# Side-chain changes in a minibinder against a Solirubrobacterales ATP-binding protein

A tyrosine projecting from a helix is the landmark of this site on an ATP-binding protein from Solirubrobacterales. The site also takes in a proline-bearing loop, several arginines and a pair of strands.

Target sequence: MLDPDFDCPNGCDANGFLFDEVTRQAYPCSCREERLRRRAHGDMEASVGRYAPPRFQDLDWSSLPLSGIAERHTAAATHVRRFAERVGDNVRQGRGLWLLGNKGTGKTTLAYYVAQQARAAGLSVLTRNTTDLLNELRDSYKPDAQPTTRQIIDAVTHVELLHLEDVSVPRPNDWVLEQLYTIVNRRYEHNKAIVFTSDTPFGQALKPDALADHIGERTYSRLMQMVGDPILMTGQDYRLTVGA

The starting design was a helical minibinder of 94 residues: SKLEELKEKLITKKAKLIVLALKKSGAEPMSEEEAKKIIREFIKEKDKILENLENMIDLVNYGAPGIMSDDEIEELVRLLTELKYNIIDELKKQ

Folding the sequences together gives this model.
């Protein structure tokens, strides 16, 4: 069912349909579009379930790895630090971050730091590797699956901060593109924040708009409206291109 | 019986949706017959039929994007809602 607490003046069912007892036919209520926009909130425990792995726990700027990242990527670290200092306000306003760069530059550590600070501020946070999230959705189609598809989609739609690792999906099929769009667009519509990372293969030119090929143009457009320009975390010799 | 006929319609529609969803998503495939067998296990008792039907409607509303078009989704939810009311009426006759 969509939102079971939705109060429809026409008396439609929880899915936005009316039933004609004479014809024995169901037909859409005029409220169905609004019910679809207000899909029911699921179990928030699923939305809080995946805390950081041990390598990314208890991060602070005085210790490795953050101290090393701050030394090597000062502008990126400063930006993330400022965002995290106001994480409550940023997240409640639907603001987020895009960390773009090569593997091993610390973008994942910075993303986990934001998630850590959001949890410490009392915000609900869901952290997922994007490929793992898509596999959870695939598995949820099986007849006896737990969590259900609804539970997964509700969690990623309504959690206060969604933290996605590695959103650049290689060779996405139409289903992947639609799932990413559904998640991002619903969060965009509800002013729900997202923090995400994406890779640029080592030695290749930094092309922020190349992400659109892996997540779709509509999804990319929504993400850019939510987070703006990426925080660049280049490899060791990218100074000539980005000025870091 | 009429109830068993309606129950079989639910099982068949849900099994076809699951098979299509697994295919479109790139998941490990499942045959329609295997899916029907599992769904029948979940609805052996009369009071589980409506619960399973509502779970299928949730699957369509939340999980069918990217599997079928918006028009196909709306029509399937309409048909499942129609099936729901017919099942309710048959359960009242019991």
């Amino acid at each position: 069912m969509l939102d079971p607490d939705f109060d429809c003046p026409n008396g439609c069912d929880a899915n936005g349909f009316l039933f004609d007892e004479v014809t024995r036919q169901a037909y859409p209520c005029s409220c169905r579009e609004e019910r679809l926009r207000r899909r029911a909130h699921g179990d928030m425990e699923a939305s809080v379930g995946r805390y950081a792995p041990p390598r990314f726990q208890d991060l602070d700027w005085s210790s490795l790895p953050l101290s090393g990242i701050a030394e090597r990527h000062t502008a990126a670290a400063t930006h993330v630090r400022r965002f995290a200092e106001r994480v409550g306000d940023n997240v409640r306003q639907g603001r987020g971050l895009w960390l773009l760069g090569n593997k091993g530059t610390g973008k994942t550590t910075l993303a986990y730091y934001v998630a850590q600070q959001a949890r410490a501020a009392g915000l609900s946070v869901l952290t997922r590797n994007t490929t793992d999230l898509l596999n959870e959705l695939r598995d949820s189609y099986k007849p006896d699956a737990q969590p259900t598809t609804r539970q997964i989609i509700d969690a990623v739609t309504h959690v206060e901060l969604l933290h996605l690792e590695d959103v650049s999906v290689p060779r996405p099929n139409d289903w992947v593109l639609e799932q990413l769009y559904t998640i991002v667009n619903r969060r965009y519509e509800h002013n729900k924040a997202i923090v995400f990372t994406s890779d640029t293969p080592f030695g290749q030119a930094l092309k922020p708009d190349a992400l659109a090929d892996h997540i779709g143009e509509r999804t990319y457009s929504r993400l850019m409206q939510m987070v703006g320009d990426p925080i660049l975390m280049t490899g060791q010799d990218y100074r000539l291109t980005v000025g870091a | 019986s009429k109830l068993e006929e309606l129950k079989e319609k639910l099982i068949t529609k849900k099994a076809k949706l699951i098979v299509l969803a697994l295919k479109k998503s790139g998941a490990e495939p499942m045959s329609e017959e295997e899916a029907k067998k599992i769904i029948r296990e979940f609805i052996k008792e009369k009071d589980k039929i409506l619960e399973n039907l509502e779970n299928m409607i949730d699957l369509v509303n939340y999980g069918a994007p990217g599997i079928m078009s918006d028009d196909e989704i709306e029509e399937l939810v309409r048909l499942l809602t129609e099936l729901k009311y017919n099942i309710i009426d048959e359960l009242k006759k019991q």

All structures and effects described here are model predictions, plausible but untested by experiment. Each variant was compared with the parent sequence, the best design up to that point.

## F42I and Y62L

Binder Phe42 lay against target Asp144, and binder Tyr62 against target Arg39, Arg150 and Ile153. With both replaced, predicted binding was far weaker. The variant could not be placed reliably on the target. Losing two broad aromatic surfaces may have been responsible, but their shares could not be separated.

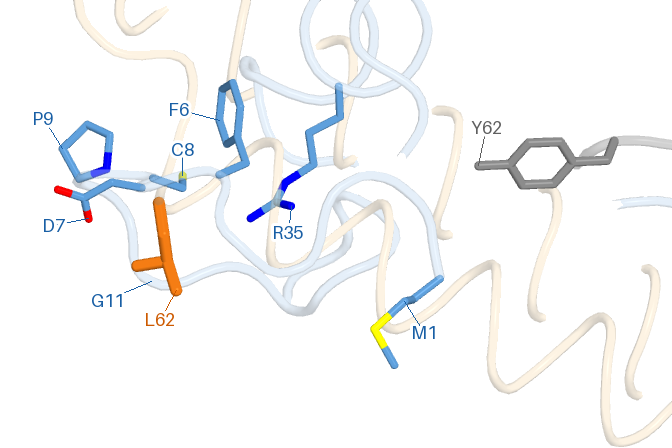
Y62L overlaid on the parent's pose, with target residues including Met1, Phe6 and Arg35; old side chains are gray, new ones orange and target residues blue. In every panel, a dashed line is a polar contact in that particular model; the discussion ignores those that don't recur across predictions.

## G63F and R78K

The backbone of binder Gly63 hydrogen-bonded to target Tyr141. Binder Arg78 rested on target Phe17 and Ala26, also bonding to the latter's backbone. The pair was predicted to be severely damaging, leaving no dependable binding geometry. A ring replacing glycine might crowd the approach to Tyr141, although the lysine could also have contributed.

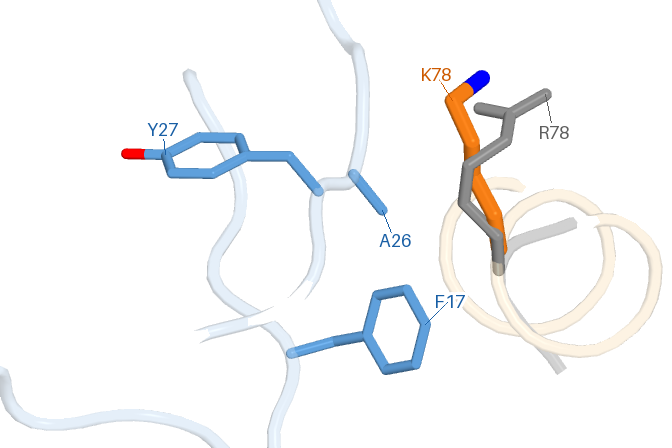
R78K with target Phe17, Ala26 and Tyr27.

## N61E

Binder Asn61, in helix 3, touched target Leu2 and hydrogen-bonded to target Asn15. Glutamate here came out far behind in the prediction, and the complex became uncertain. Its carboxylate cannot donate a hydrogen bond and is costly to bury, either of which might explain the loss.

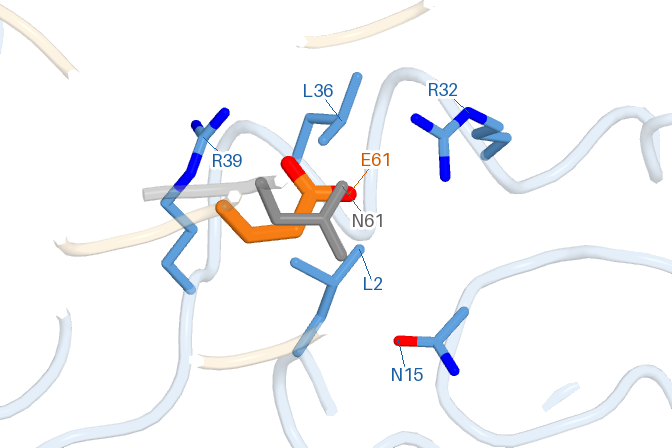
N61E overlaid on the parent's pose, with target Leu2, Asn15, Arg32, Leu36 and Arg39.

## L53I

Binder Leu53, also in helix 3, had no persistent contact with the target. Predicted binding was weaker with isoleucine, which likewise stayed clear of the interface. The contacts offered no explanation, so any effect was presumably transmitted through the binder's own fold.

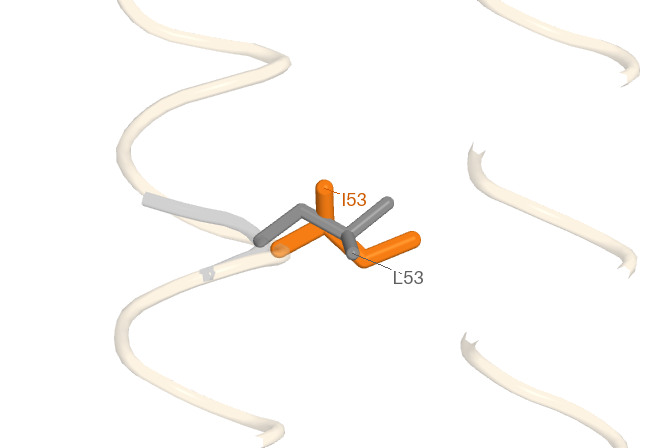
L53I, with no target residue close enough to draw.

## I39E and R78K

Binder Ile39 only grazed target Pro143, while binder Arg78 met the strand residues Phe17 and Ala26. This variant fell far behind in the prediction. Glu39 made no lasting contact, and Lys78 kept both neighbours but lost the backbone hydrogen bond. Binder Ala27 also left target Arg138, and binder Met30 and Ile38 left Pro143, suggesting that this flank had loosened. Neither change could be singled out.

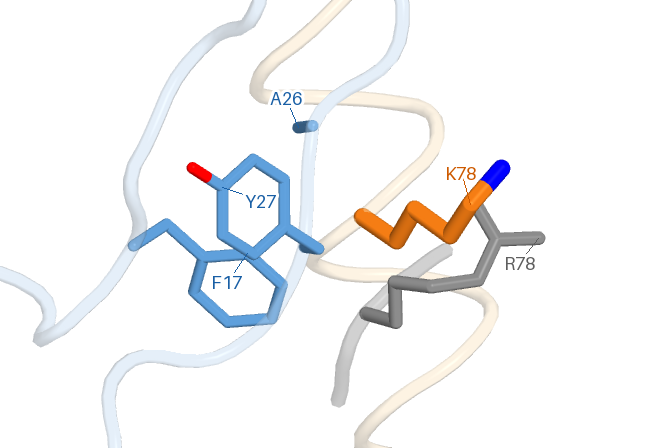
R78K from this variant, beside target Phe17, Ala26 and Tyr27.

## V77I and R78K

Binder Val77 and Arg78, neighbours in helix 4, both leaned on target Phe17. Changing them together was predicted to be highly damaging, and no trustworthy complex emerged. Every variant carrying Lys78 had now fared badly, which cast suspicion on it, though it was never tested alone.

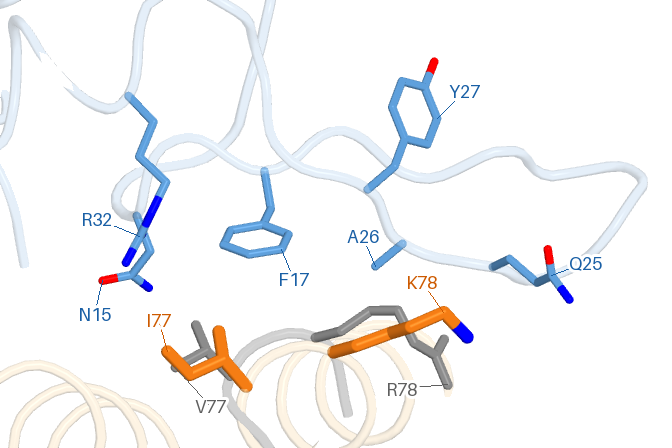
V77I and R78K near target Asn15, Phe17, Ala26 and Arg32.

## S25W

Binder Ser25, in helix 1, nestled among target Arg138, Tyr141 and Trp175, with a hydrogen bond from its backbone to Arg138. Tryptophan made predicted binding much weaker, and the binder's placement became unreliable. The space among these large side chains probably could not hold an indole ring.

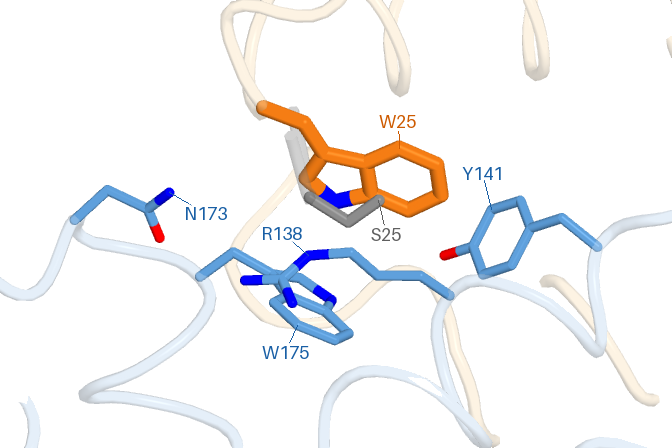
S25W among target Arg138, Tyr141, Asn173 and Trp175.

## D58Q

Binder Asp58 formed a salt bridge with target Arg150 and a hydrogen bond to the backbone of target Met1. The change was predicted to be very damaging. No convincing arrangement was found, plausibly because the longer, neutral glutamine could not pair its charge with the arginine.

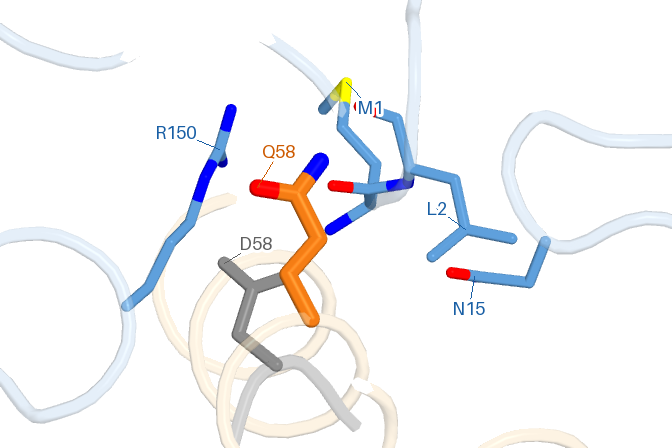
D58Q overlaid on the parent's pose, with target Met1, Leu2, Asn15 and Arg150.

## L17F and L53I

Neither binder Leu17, in helix 1, nor binder Leu53 touched the target consistently. Together the changes came out ahead in the prediction, and both entered the parent sequence. The new residues also lacked steady contacts, but binder Tyr62 reached target Leu2 and binder Ile67 reached target Trp175, while the salt bridge from binder Glu74 to target Arg32 was lost. Since L53I alone had been unfavorable, the phenylalanine probably supplied the benefit, alone or jointly with Ile53, perhaps by adjusting the binder's internal packing.

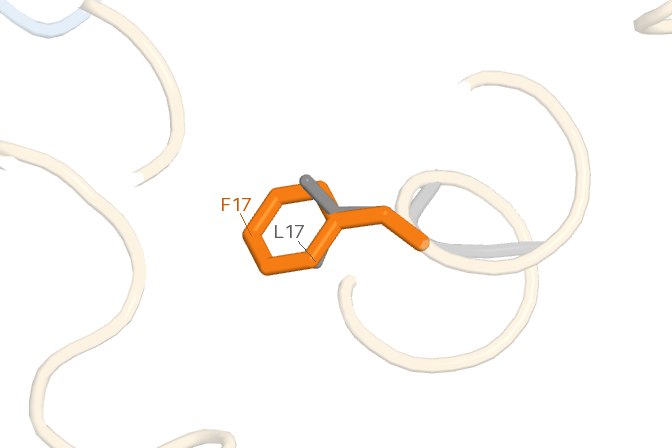
L17F, with no target residue within drawing range.

## F42M

Binder Phe42, in helix 2, contacted only target Asp144. Predicted binding was stronger with methionine, which was carried forward into the parent sequence. Met42 touched both Pro143 and Asp144, suggesting that a flexible chain followed this loop better than a rigid ring. Elsewhere, the backbone of binder Lys24 bonded to target Asn173, binder Glu82 reached target Ala26, and the Glu74 salt bridge returned.

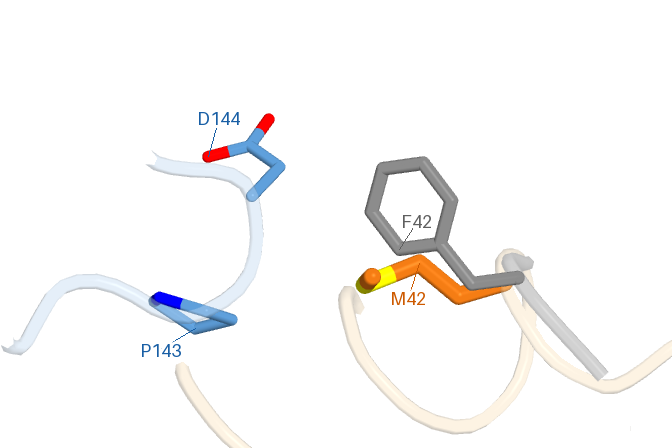
F42M beside target Pro143 and Asp144.

## S25Q

Binder Ser25 still sat against target Arg138, Tyr141 and Trp175. Glutamine came out far behind in the prediction, without a reliable placement. Both a polar chain and an aromatic ring had now been disfavored here, pointing to size as the likely constraint.

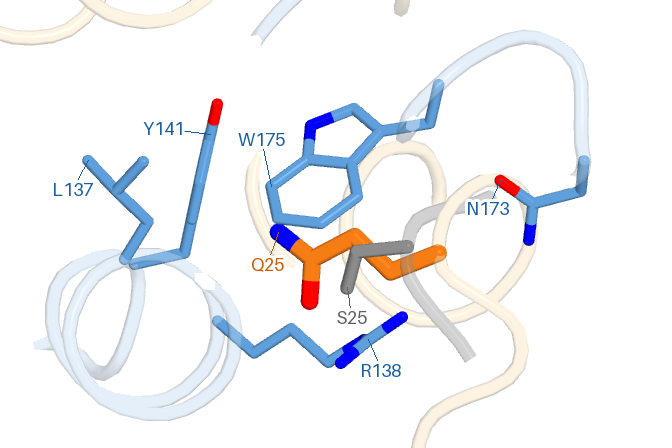
S25Q with target Leu137, Arg138, Tyr141, Asn173 and Trp175.

## Y62D

Binder Tyr62 now spanned target Arg39, Thr149, Arg150 and Ile153, and hydrogen-bonded to the backbone of target Ala40. Aspartate weakened predicted binding drastically and left the interface uncertain. Despite the nearby arginines, a short acid apparently could not replace the ring's reach and surface, consistent with the earlier variant containing leucine here.

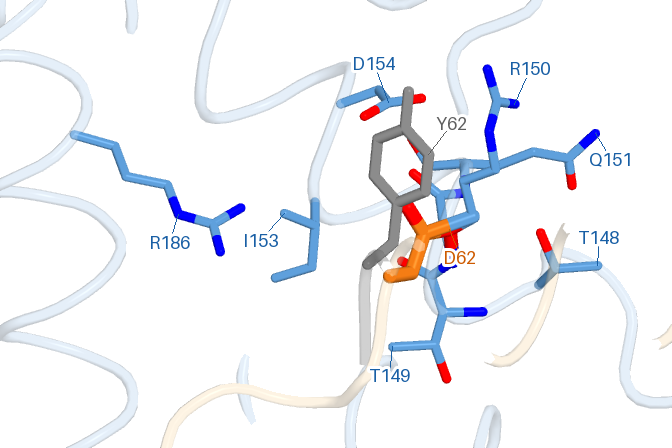
Y62D near target Thr149, Arg150, Ile153, Asp154 and Arg186.

## N61Q and V77L

Binder Asn61 touched target Leu2 and bonded to target Asn15 and Arg32, while binder Val77 met target Phe17. The changes were predicted to be tolerated, but brought no gain and were not kept. Leu77 maintained its contact, whereas Gln61 merely brushed Leu2, Arg32 and other neighbours. Binder Glu54 reached target Met1, and binder Tyr62 lost its bond to Ala40. Because glutamine matches glutamate in size, charge seemed the likelier problem in N61E.

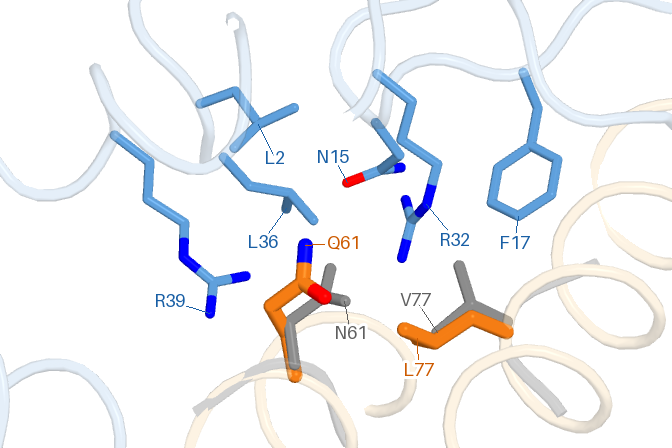
N61Q and V77L with target Leu2, Asn15, Phe17, Arg32, Leu36 and Arg39.

## L59M and R78M

Binder Leu59 lay against target Tyr141. Binder Arg78 covered target Phe17, Ala26 and Tyr27, retaining its hydrogen bond to Ala26. Predicted binding was about unchanged, and the parent sequence stood. Both methionines preserved the packing, although that bond disappeared and binder Tyr62 left target Arg39 and Thr149. In this background, a long nonpolar chain apparently sufficed at position 78, so the missing bond alone was an unlikely explanation for the lysine variants.

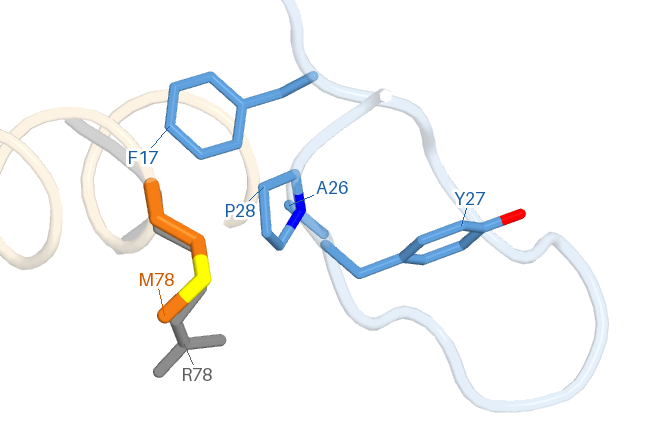
R78M against target Phe17, Ala26, Tyr27 and Pro28.

## M30L

Binder Met30, in the loop after helix 1, rested on target Pro143. Leucine came out level in the prediction and was not adopted. It kept the proline contact, which seemed to accept either hydrophobic chain, although the hydrogen bonds to target Asn173 and Ala40 lapsed.

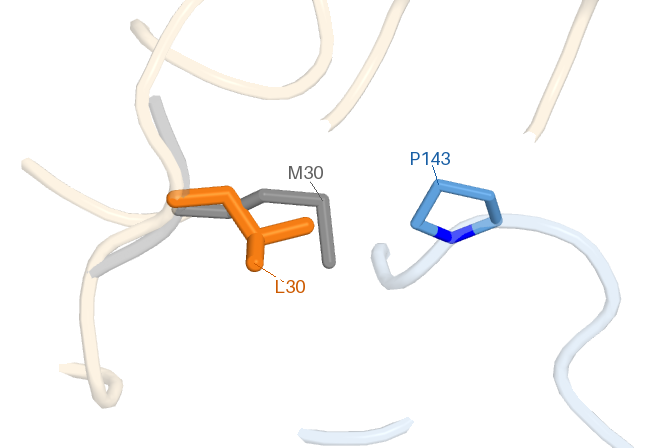
M30L beside target Pro143.

## I39N and E82L

Binder Ile39 skimmed target Pro143, and binder Glu82 touched target Gln25 and Ala26, bonding to the latter's backbone. The pair was predicted to be tolerated, leaving the parent sequence in place. Asn39 remained peripheral, while Leu82 moved to target Phe19, perhaps offsetting the lost bond with hydrophobic contact. Binder Asp58 traded its Met1 bond for a salt bridge to target Arg39, and binder Leu59 and Asn61 parted from target Tyr141 and Leu2, respectively.

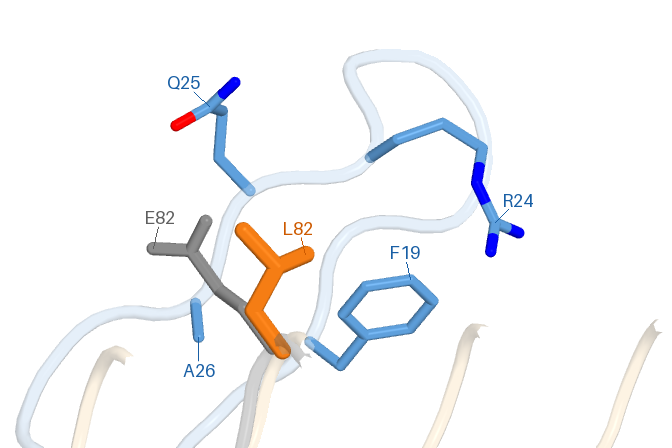
E82L with target Phe19, Arg24, Gln25 and Ala26.

## F17L and E74M

The binder's Phe17 lightly touched target Tyr141, while binder Glu74 met target Pro28 and formed a salt bridge with target Arg32. Predicted binding became far weaker. Leu17 had no steady contact, and Met74 lay against the target's Phe17 and Pro28 without the charge pair. Hydrogen bonds to target Asn173 and Met1 also vanished. The reversion restored the unfavorable combination of Leu17 and Ile53, so the lost salt bridge could not be assigned sole blame.

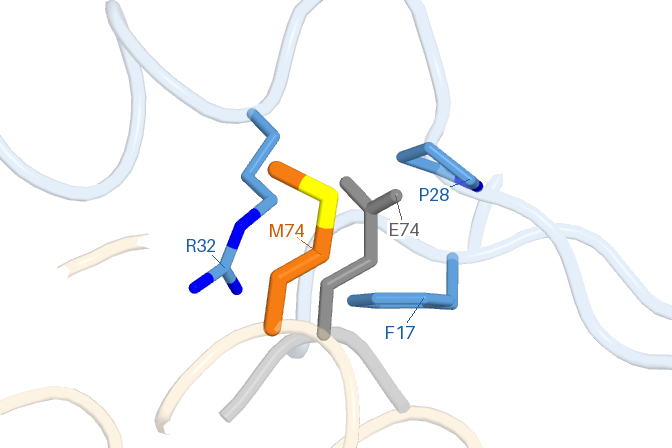
E74M with target Phe17, Pro28 and Arg32, the old binder overlaid on the new pose.

## What the predictions favor at this site

The best design carried L17F, F42M and L53I. It came out far ahead of the start in the prediction, with a confidently modelled interface.

Final sequence: SKLEELKEKLITKKAKFIVLALKKSGAEPMSEEEAKKIIREMIKEKDKILENIENMIDLVNYGAPGIMSDDEIEELVRLLTELKYNIIDELKKQ

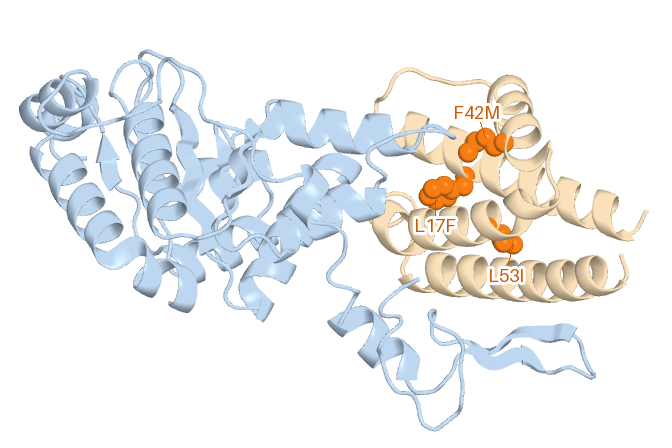
The final complex, with the target pale blue, the binder pale orange and side chains differing from the start as orange spheres.

The predictions favored enclosing target Tyr141 with binder Ala21, Leu22, Leu59 and Ile67, alongside a small Ser25 and the backbone of Gly63. Target Pro143 was covered by hydrophobic chains at binder positions 18, 30, 38 and 42, with methionine preferred to phenylalanine at 42. Target Arg150 was best served by an acid at binder position 58 and a tyrosine at 62, with a neutral amide at 61. Over the target's strands, valine or leucine at binder position 77 and arginine or methionine at 78 were acceptable. Phenylalanine at binder position 17 appeared to help indirectly.

The changes to avoid, on these predictions, were bulk at binder position 25, loss of the acid at 58, glutamate at 61, loss of the ring at 62, and Ile53 without the binder's Phe17. Lysine at 78, phenylalanine at 63 and methionine at 74 remained suspect, having been tested only alongside other changes.